Engineer: The target is the eukaryotic large ribosomal subunit protein uL6. The site spans strands, loops and helices, with hydrophobic side chains lying among charged groups and exposed backbone. How does a binder cover the greasy parts while paying for the water it strips from the polar ones?

The target sequence is: MKTIKSNQTVKAPEGVELRVKSRRVTVKGPRGTLHREFKHLAVDIRQISKREIIVEKWFGIRKELAAVRTVCSHVENMIKGVTMGYKYKMRSVYAHFPINVVISESNSMVEIRNFLGEKFTRRVRMLKGVSCVASKVKDEFILEGNDIELVSRSAALIQQSTTVKNKDIRKFLDGVYVSEKGHVVEELQ

The starting design, a helical minibinder of 64 residues, is: ASRLIEALIRARAARTPREFERYFRLAIRETGDKLLVRTIAQRRLPAHFRRHPAHARIARILLQ

This is the structural model for those sequences.
Amino acid sequence: MKTIKSNQTVKAPEGVELRVKSRRVTVKGPRGTLHREFKHLAVDIRQISKREIIVEKWFGIRKELAAVRTVCSHVENMIKGVTMGYKYKMRSVYAHFPINVVISESNSMVEIRNFLGEKFTRRVRMLKGVSCVASKVKDEFILEGNDIELVSRSAALIQQSTTVKNKDIRKFLDGVYVSEKGHVVEELQ
Amino acid sequence: ASRLIEALIRARAARTPREFERYFRLAIRETGDKLLVRTIAQRRLPAHFRRHPAHARIARILLQ
């Protein structure tokens, strides 16, 4: 079933500038600039003003109409990223062997030691623009960045790093996990 | 930390929905953090939830 037209607009707050070229969206704000291409999605993206864009699809099938909402959500996340940033809290969880987390290489490397009593150190490098910061709370550290995709993916890599290599994972739930998702600067709604 | 892990291990070993619910509620209570429990369950319990759809439904409800 085809729909004649589906559209949705995204309006940025003051202090944020949106720019569109050939389905490449650039979002500039107080915390920095983010770029994202949507060329693999069959939608039109047009500039209305410096702070407003429209995403639309004419005569689209269901999957194509869903892409309109998806692009808008990504742009909204980029806006939040350049204004408030993203902050993920990670928590170390263990039954017996305390997990020692060390942050190194100028807040770009997470080292995980003593996982299940193992002697070797797991090292996970943060993706571009993502920093890791120590927390005042025990067994917790923080990932920060402007790009939610990179922050989320960096957190996933840390969670994956504490995988037991043998198949006996049913006995051990120890690991490092995301415990909270939020923003660096809490913006007013 | 060790009480959270113990509760989740017991929940994973549960044979009935009521037993699963008891220990899953305990895990949530021990941490006071539903997102942490959700993260652990999604990563470490997917096979259990596939074998026990009723337990998966209970977990979804409790984590709302």
């Amino acid at each position: 079933m085809k729909t004649i037209k589906s559209n949705q607009t995204v309006k940025a707050p003051e202090g944020v500038e949106l720019r569109v070229k050939s389905r490449r969206v650039t979002v500039k704000g107080p915390r920095g600039t983010l770029h994202r291409e949507f060329k693999h999605l069959a939608v039109d993206i047009r500039q209305i003003s410096k702070r407003e864009i429209i995403v639309e699809k004419w005569f689209g099938i269901r999957k194509e109409l869903a892409a309109v909402r998806t692009v808008c959500s990504h742009v909204e996340n980029m806006i939040k990223g350049v204004t408030m940033g993203y902050k993920y809290k990670m928590r170390s969880v263990y039954a017996h062997f305390p997990i020692n987390v060390v942050i190194s290489e100028s807040n770009s490397m997470v080292e995980i030691r003593n996982f299940l009593g193992e002697k070797f150190t797991r090292r996970v490098r943060m993706l571009k623009g993502v920093s890791c910061v120590a927390s005042k709370v025990k067994d917790e550290f923080i990932l920060e960045g402007n790009d939610i995709e990179l922050v989320s993916r960096s957190a996933a890599l840390i969670q994956q790093s504490t995988t037991v290599k043998n198949k006996d994972i049913r006995k051990f739930l120890d690991g490092v996990y995301v415990s909270e998702k939020g923003h660096v600067v809490e913006e007013l709604q | 930390a060790s009480r959270l892990i113990e509760a989740l291990i017991r929940a994973r070993a549960a044979r009935t929905p009521r037993e699963f619910e008891r220990y899953f509620r305990l895990a949530i209570r021990e941490t006071g953090d539903k997102l942490l429990v959700r993260t652990i369950a999604q990563r470490r319990l997917p096979a259990h939830f596939r074998r026990h759809p009723a337990h998966a439904r209970i977990a979804r409800i409790l984590l709302q």

Analyst: We can take that position by position, comparing each variant with the incumbent, the best design so far. Every structure and every effect on binding here is computed by a predictive model, and none is measured.

Engineer: Take R44W, in the binder's third helix. What does the arginine touch, and how does tryptophan compare?

Analyst: Arg44 hydrogen-bonds to the backbone of target Phe172 and Asp174, rests against Leu173 and Tyr177, and also bonds to that tyrosine. With tryptophan, predicted affinity falls. The variant has no reliable placement on the target, so I can only infer that the rigid ring fails to reproduce arginine's polar contacts.

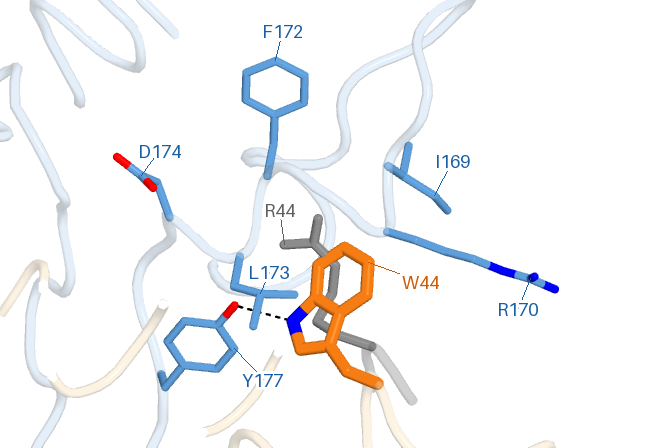
R44W is shown with the old side chain in gray, the new one in orange, and target residues including Phe172, Leu173, Asp174 and Tyr177 in blue. Only one of the repeated predictions is pictured each time, with dashes for its possible hydrogen bonds; the discussion ignores those that don't recur across predictions.

Engineer: R44M offers those same target residues a flexible chain. What happens?

Analyst: It comes out behind in the prediction, and its binding geometry is uncertain. Methionine can bend, but its side chain donates no hydrogen bonds, which suggests that length and flexibility are not enough here. Arg44 stays.

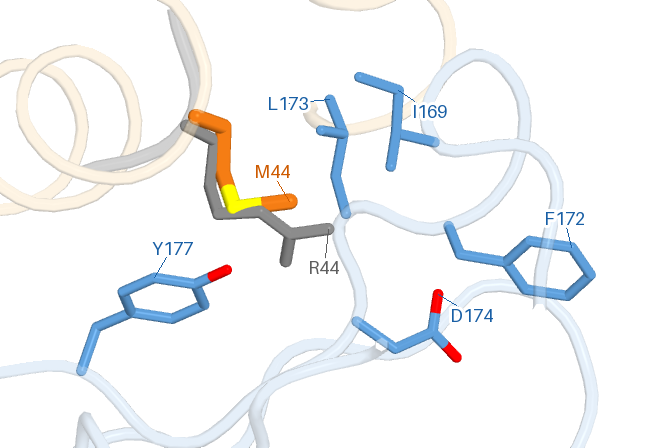
R44M is shown with target Phe172, Leu173, Asp174 and Tyr177.

Engineer: What about L8Y, in the first helix?

Analyst: The binder's Leu8 only grazes target Leu173. The mutation is predicted to diminish binding, and no dependable complex emerges. So light a contact does not explain the loss, though the larger ring may fit poorly against the binder's own helices.

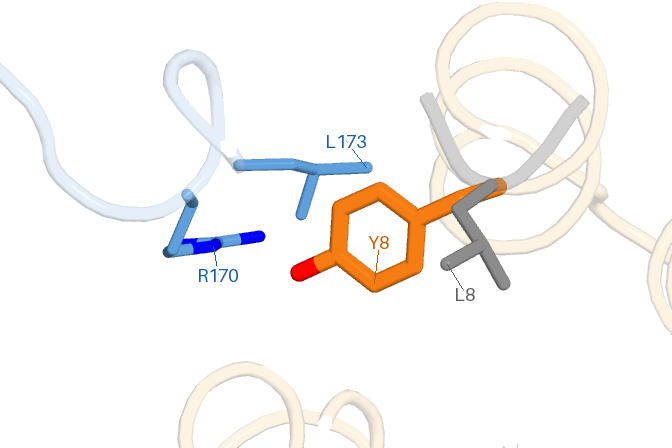
L8Y appears beside target Arg170 and Leu173.

Engineer: I40V shortens a side chain in the third helix by one carbon. How does it fare?

Analyst: Ile40 lies against target Val93 and Tyr177. The predicted effect is negative. The model cannot place this variant with confidence, but a plausible reading is that valine leaves the space over those residues underfilled.

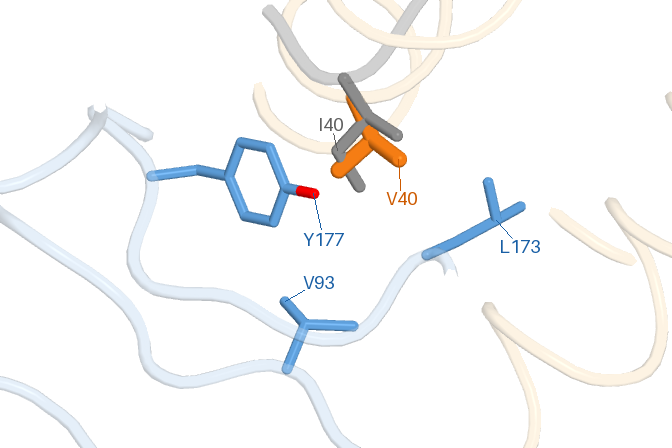
I40V is drawn with target Val93, Leu173 and Tyr177.

Engineer: And R43F, a turn further along that helix?

Analyst: Arg43 lies along target Gln159, Gln160 and Tyr177, hydrogen-bonding to Thr163 and the backbone of Gln159. Predicted affinity falls with phenylalanine, and the new contacts cannot be trusted. A ring could in principle cover the tyrosine, but it probably leaves the polar partners unsatisfied. The starting design remains the incumbent.

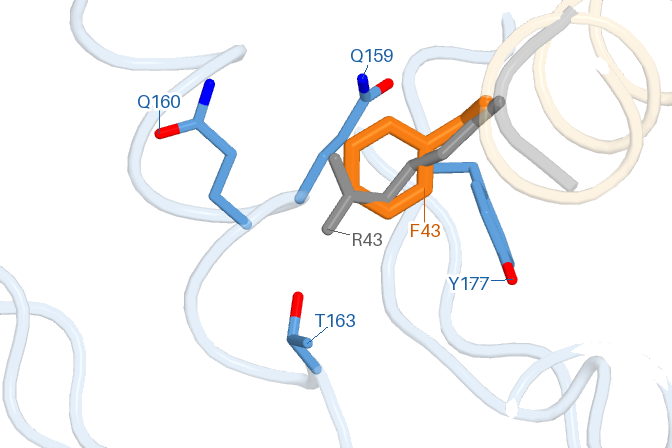
R43F is shown among target Gln159, Gln160, Thr163 and Tyr177.

Engineer: A1S adds a hydroxyl at the binder's amino terminus. What does that do?

Analyst: Ala1, just ahead of the first helix, makes only glancing contact with target Val93 and Tyr94. This variant comes out ahead in the prediction. Ser1 settles against Val93 and hydrogen-bonds to the backbone of Tyr94, which likely secures the chain end with little added bulk. A1S is carried forward.

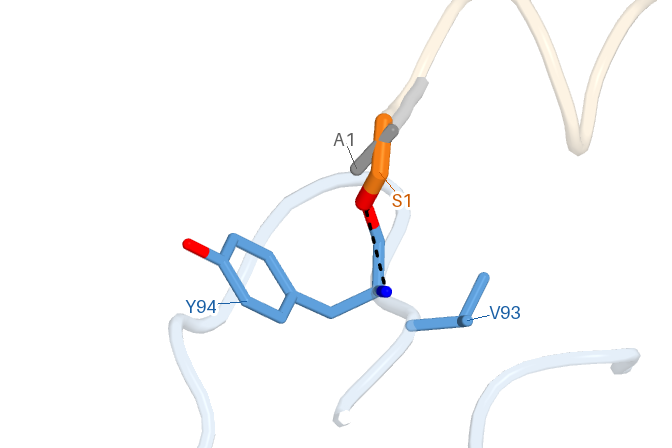
A1S appears with target Val93 and Tyr94.

Engineer: On that background, what does L36N do in the third helix?

Analyst: Leu36 nestles among target Arg91, Val93, Tyr177 and Ser179, all on strands. Predicted affinity falls sharply, leaving no credible bound arrangement. Asparagine is shorter and polar, so it presumably gives up hydrophobic coverage and brings an amide that is costly to bury.

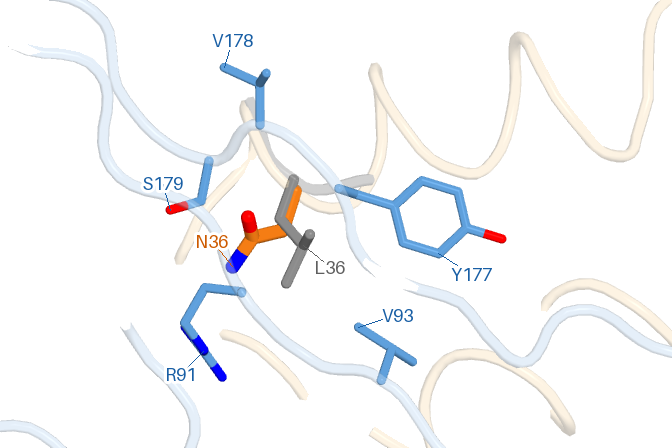
L36N is laid onto the earlier design's pose, with target Arg91, Val93, Tyr177 and Ser179.

Engineer: I40L keeps the side chain's size and moves its branch. How does that compare?

Analyst: In the incumbent, Ile40 still meets target Val93 and Tyr177. The predicted effect is strongly negative, and the variant's position is unresolved. Taken with valine, this suggests that the spot needs both isoleucine's volume and its branching close to the backbone.

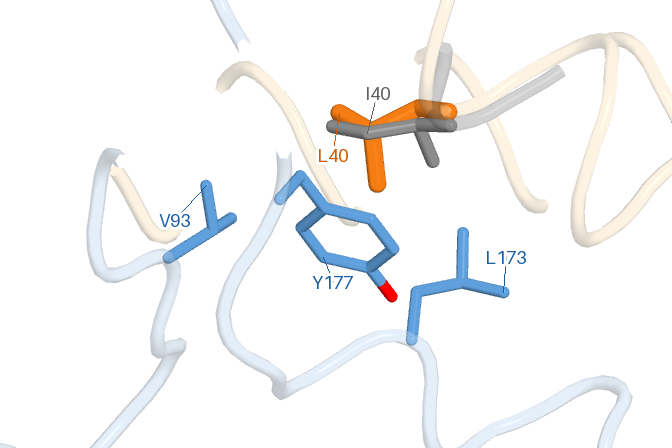
I40L is shown with target Val93, Leu173 and Tyr177.

Engineer: What about the same exchange in the first helix, I5L?

Analyst: Ile5 touches target Val93, Tyr94, Ala95, Leu173 and Asp174. Predicted affinity is essentially unchanged. Leucine reaches all the same residues, so this mostly loop-built surface seems to accept either shape. The incumbent keeps Ile5.

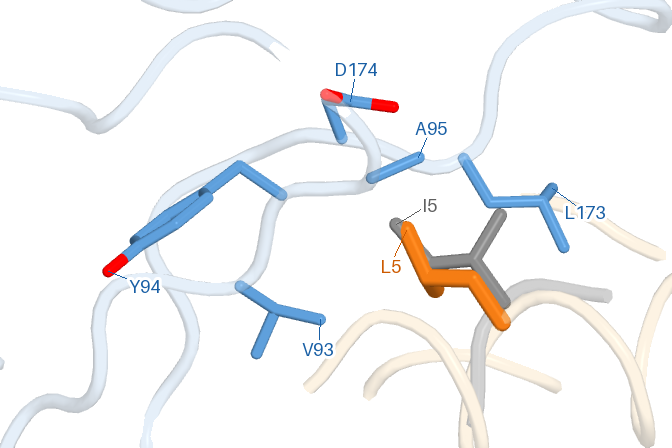
I5L is drawn among target Val93, Tyr94, Ala95, Leu173 and Asp174.

Engineer: How does R44W behave with Ser1 present?

Analyst: Here Arg44 hydrogen-bonds to target Tyr177 and the backbone of Ile169 and Phe172, while leaning on Leu173. Tryptophan comes out behind in the prediction. This time its contacts are readable: it lies against Ile169, Phe172 and Leu173 without the hydrogen bonds, and the binder's Arg43 loses its packing against target Tyr177. That supports the inference that nonpolar contact cannot replace this arginine's bonding.

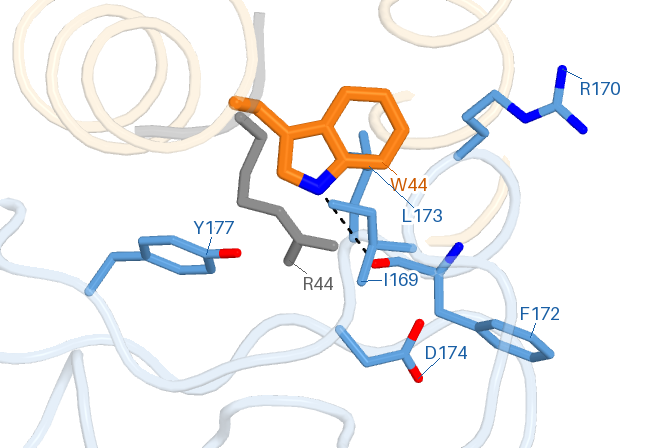
R44W appears with target Ile169, Phe172, Leu173 and Tyr177.

Engineer: L4Y puts an aromatic ring near the start of the first helix. What follows?

Analyst: Leu4 sits against target Val93. Tyrosine is predicted to diminish binding. There is no trustworthy structure to inspect, but the ring may crowd a valine that several binder side chains already surround.

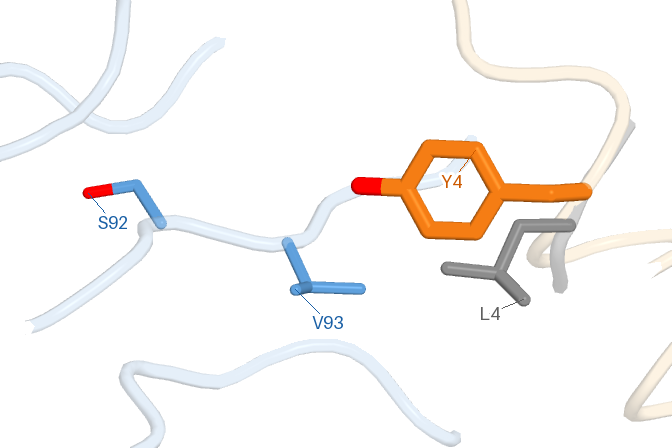
L4Y is shown beside target Ser92 and Val93.

Engineer: L36Q has a longer reach than the asparagine variant. What is the result?

Analyst: The leucine it replaces covers target Arg91, Val93, Tyr177 and Ser179. Glutamine comes out far behind the incumbent in the prediction, with no well-defined placement. Since amides of both lengths do badly, polarity is a likelier cause than reach.

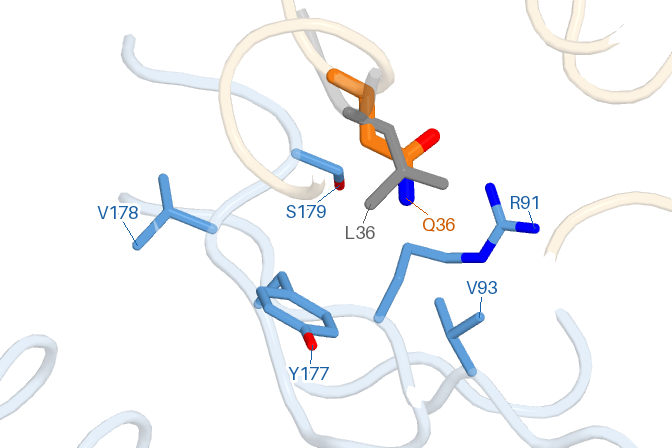
L36Q is overlaid on the earlier design's pose, with target Arg91, Val93, Tyr177 and Ser179.

Engineer: And I40V, now on the Ser1 background?

Analyst: Ile40 has the same target partners, Val93 and Tyr177. Predicted affinity falls again, and the bound geometry is again uncertain. The added serine apparently does not make up for a smaller side chain here.

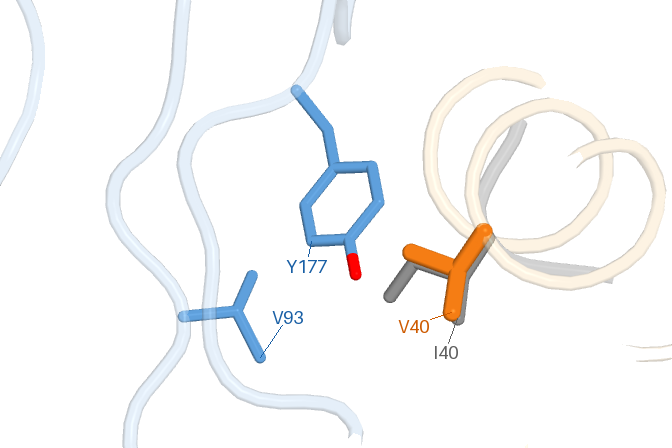
I40V appears with target Val93 and Tyr177.

Engineer: D33S changes the loop between the binder's second and third helices. How does it do?

Analyst: Asp33 only brushes target Arg91 and Ser179. Serine is predicted to boost binding greatly. It hydrogen-bonds to the backbone of Ser179, perhaps because a small neutral hydroxyl is cheaper to bury than a carboxylate and can donate as well as accept. Elsewhere, binder Arg43 gains a hydrogen bond to target Thr163, and binder Arg12 gains one to the backbone of target Lys171 while losing its packing against Arg170. The incumbent now carries A1S and D33S.

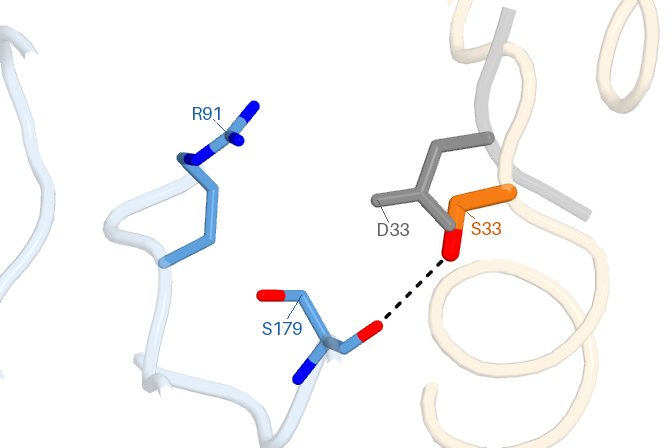
D33S is drawn with target Arg91 and Ser179.

Engineer: L36F keeps that position hydrophobic and enlarges it. What happens?

Analyst: Leu36 still contacts target Arg91, Val93, Tyr177 and Ser179. The predicted effect is negative. Phenylalanine keeps those partners, and binder Thr39 gains contact with target Val178. However, binder Ser1 and Ile40 lose their packing against target Val93, as does binder Ile5 against target Asp174. The ring seems to fit at its neighbors' expense, so leucine stays.

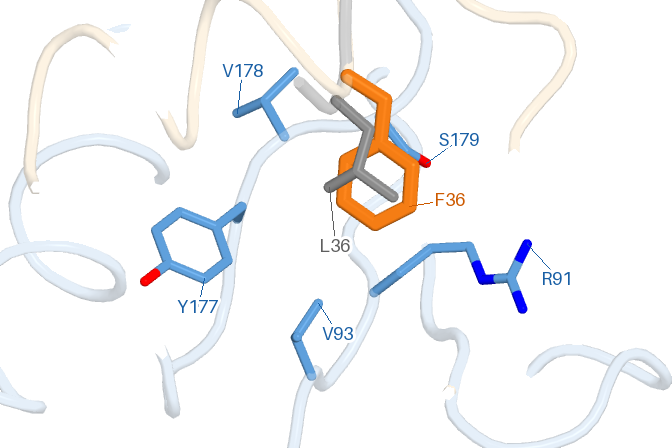
L36F is shown among target Arg91, Val93, Tyr177, Val178 and Ser179.

Engineer: Back at the amino terminus, what does S1L do?

Analyst: Ser1 touches target Val93 and bonds to the Tyr94 backbone. With leucine, predicted affinity falls steeply. Leu1 reaches target Arg91 and Val93, but the backbone bond is gone, as is the bond from binder Arg43 to target Thr163. Alanine also lacks the hydroxyl and trails serine, so that group probably matters, and leucine's bulk may additionally shift the binder.

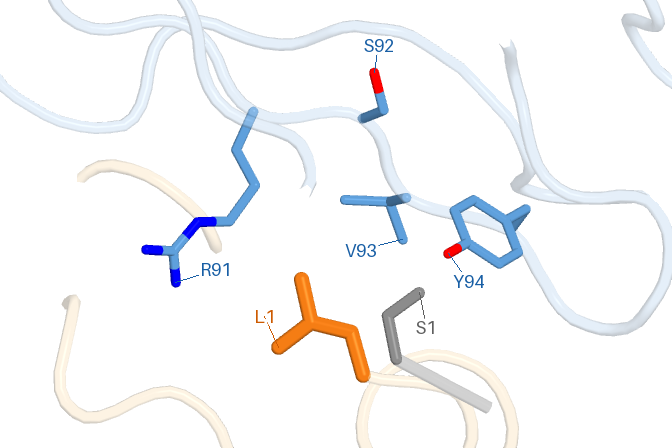
S1L appears with target Arg91, Ser92, Val93 and Tyr94.

Engineer: What about T31A, in the second helix?

Analyst: Thr31 has no consistent contact with the target. Predicted affinity rises with alanine. The backbone of Ala31 hydrogen-bonds to target Arg91, so the side chain's role is probably indirect: alanine is smaller and suits helices, and may help present that backbone. Binder Arg51 also comes near target Arg170, a potentially repulsive pairing of positive charges. T31A joins the incumbent.

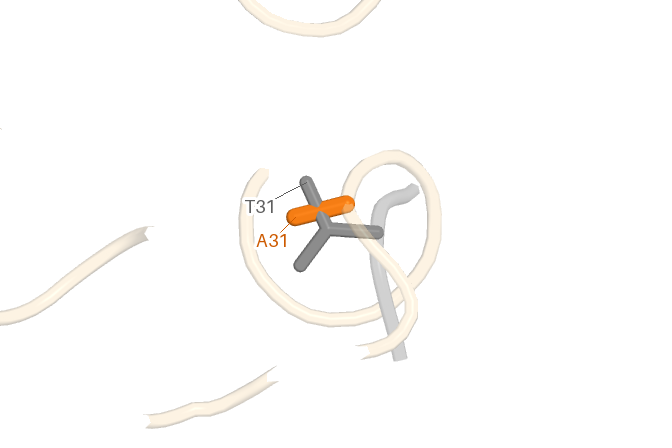
T31A is shown with no target residue close enough to be drawn.

Engineer: R12M removes a charge from the first helix. How does it compare?

Analyst: Arg12 hydrogen-bonds to the backbone of target Arg170 and Lys171 and lies against that lysine. The variant comes out about level in the prediction. Met12 merely skims Arg170, so the lost contacts do not account for the result. Those bonds may be worth little more than bonds to water. Arg12 is retained.

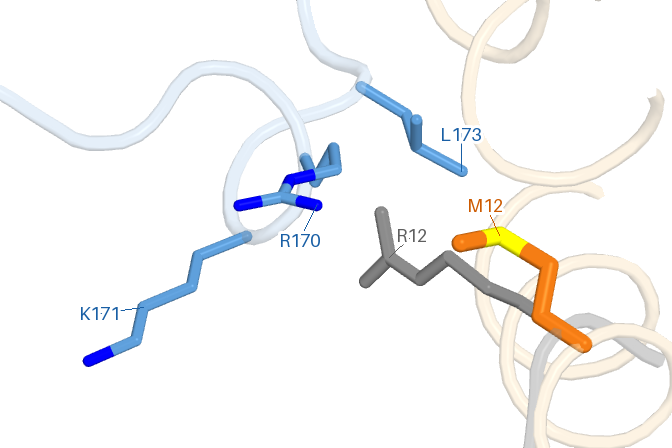
R12M is drawn with target Arg170, Lys171 and Leu173.

Engineer: Which design is best overall?

Analyst: The one carrying A1S, T31A and D33S. It comes out far ahead of the start in the prediction, and its interface is modelled with confidence.

Its sequence is: SSRLIEALIRARAARTPREFERYFRLAIREAGSKLLVRTIAQRRLPAHFRRHPAHARIARILLQ

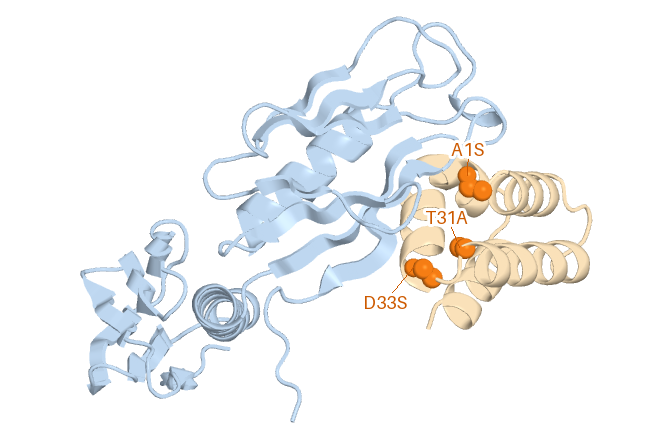
The whole final complex is shown with the target in pale blue, the binder in pale orange, and the side chains that differ from the start as orange spheres.

Engineer: What does this target want from a binder, then?

Analyst: The predictions favor a closely fitted aliphatic center over target Val93 and Tyr177, with leucine at binder positions 4 and 36 and isoleucine at 40. Position 5 takes isoleucine or leucine. Beside that center, they favor arginines at 43 and 44, whose long chains lie on the surface while their tips bond to target backbone, Thr163 and Tyr177. The binder's Arg12 appears less important.

Around the edges, they favor small residues that meet the target's polar groups: serines at binder positions 1 and 33 for the backbone of target Tyr94 and Ser179, and alanine at 31, whose own backbone meets target Arg91. In the binder, they argue against amides or phenylalanine at 36, valine or leucine at 40, tyrosine at 4 or 8, leucine at 1, aspartate at 33, and hydrophobic replacements for Arg43 or Arg44.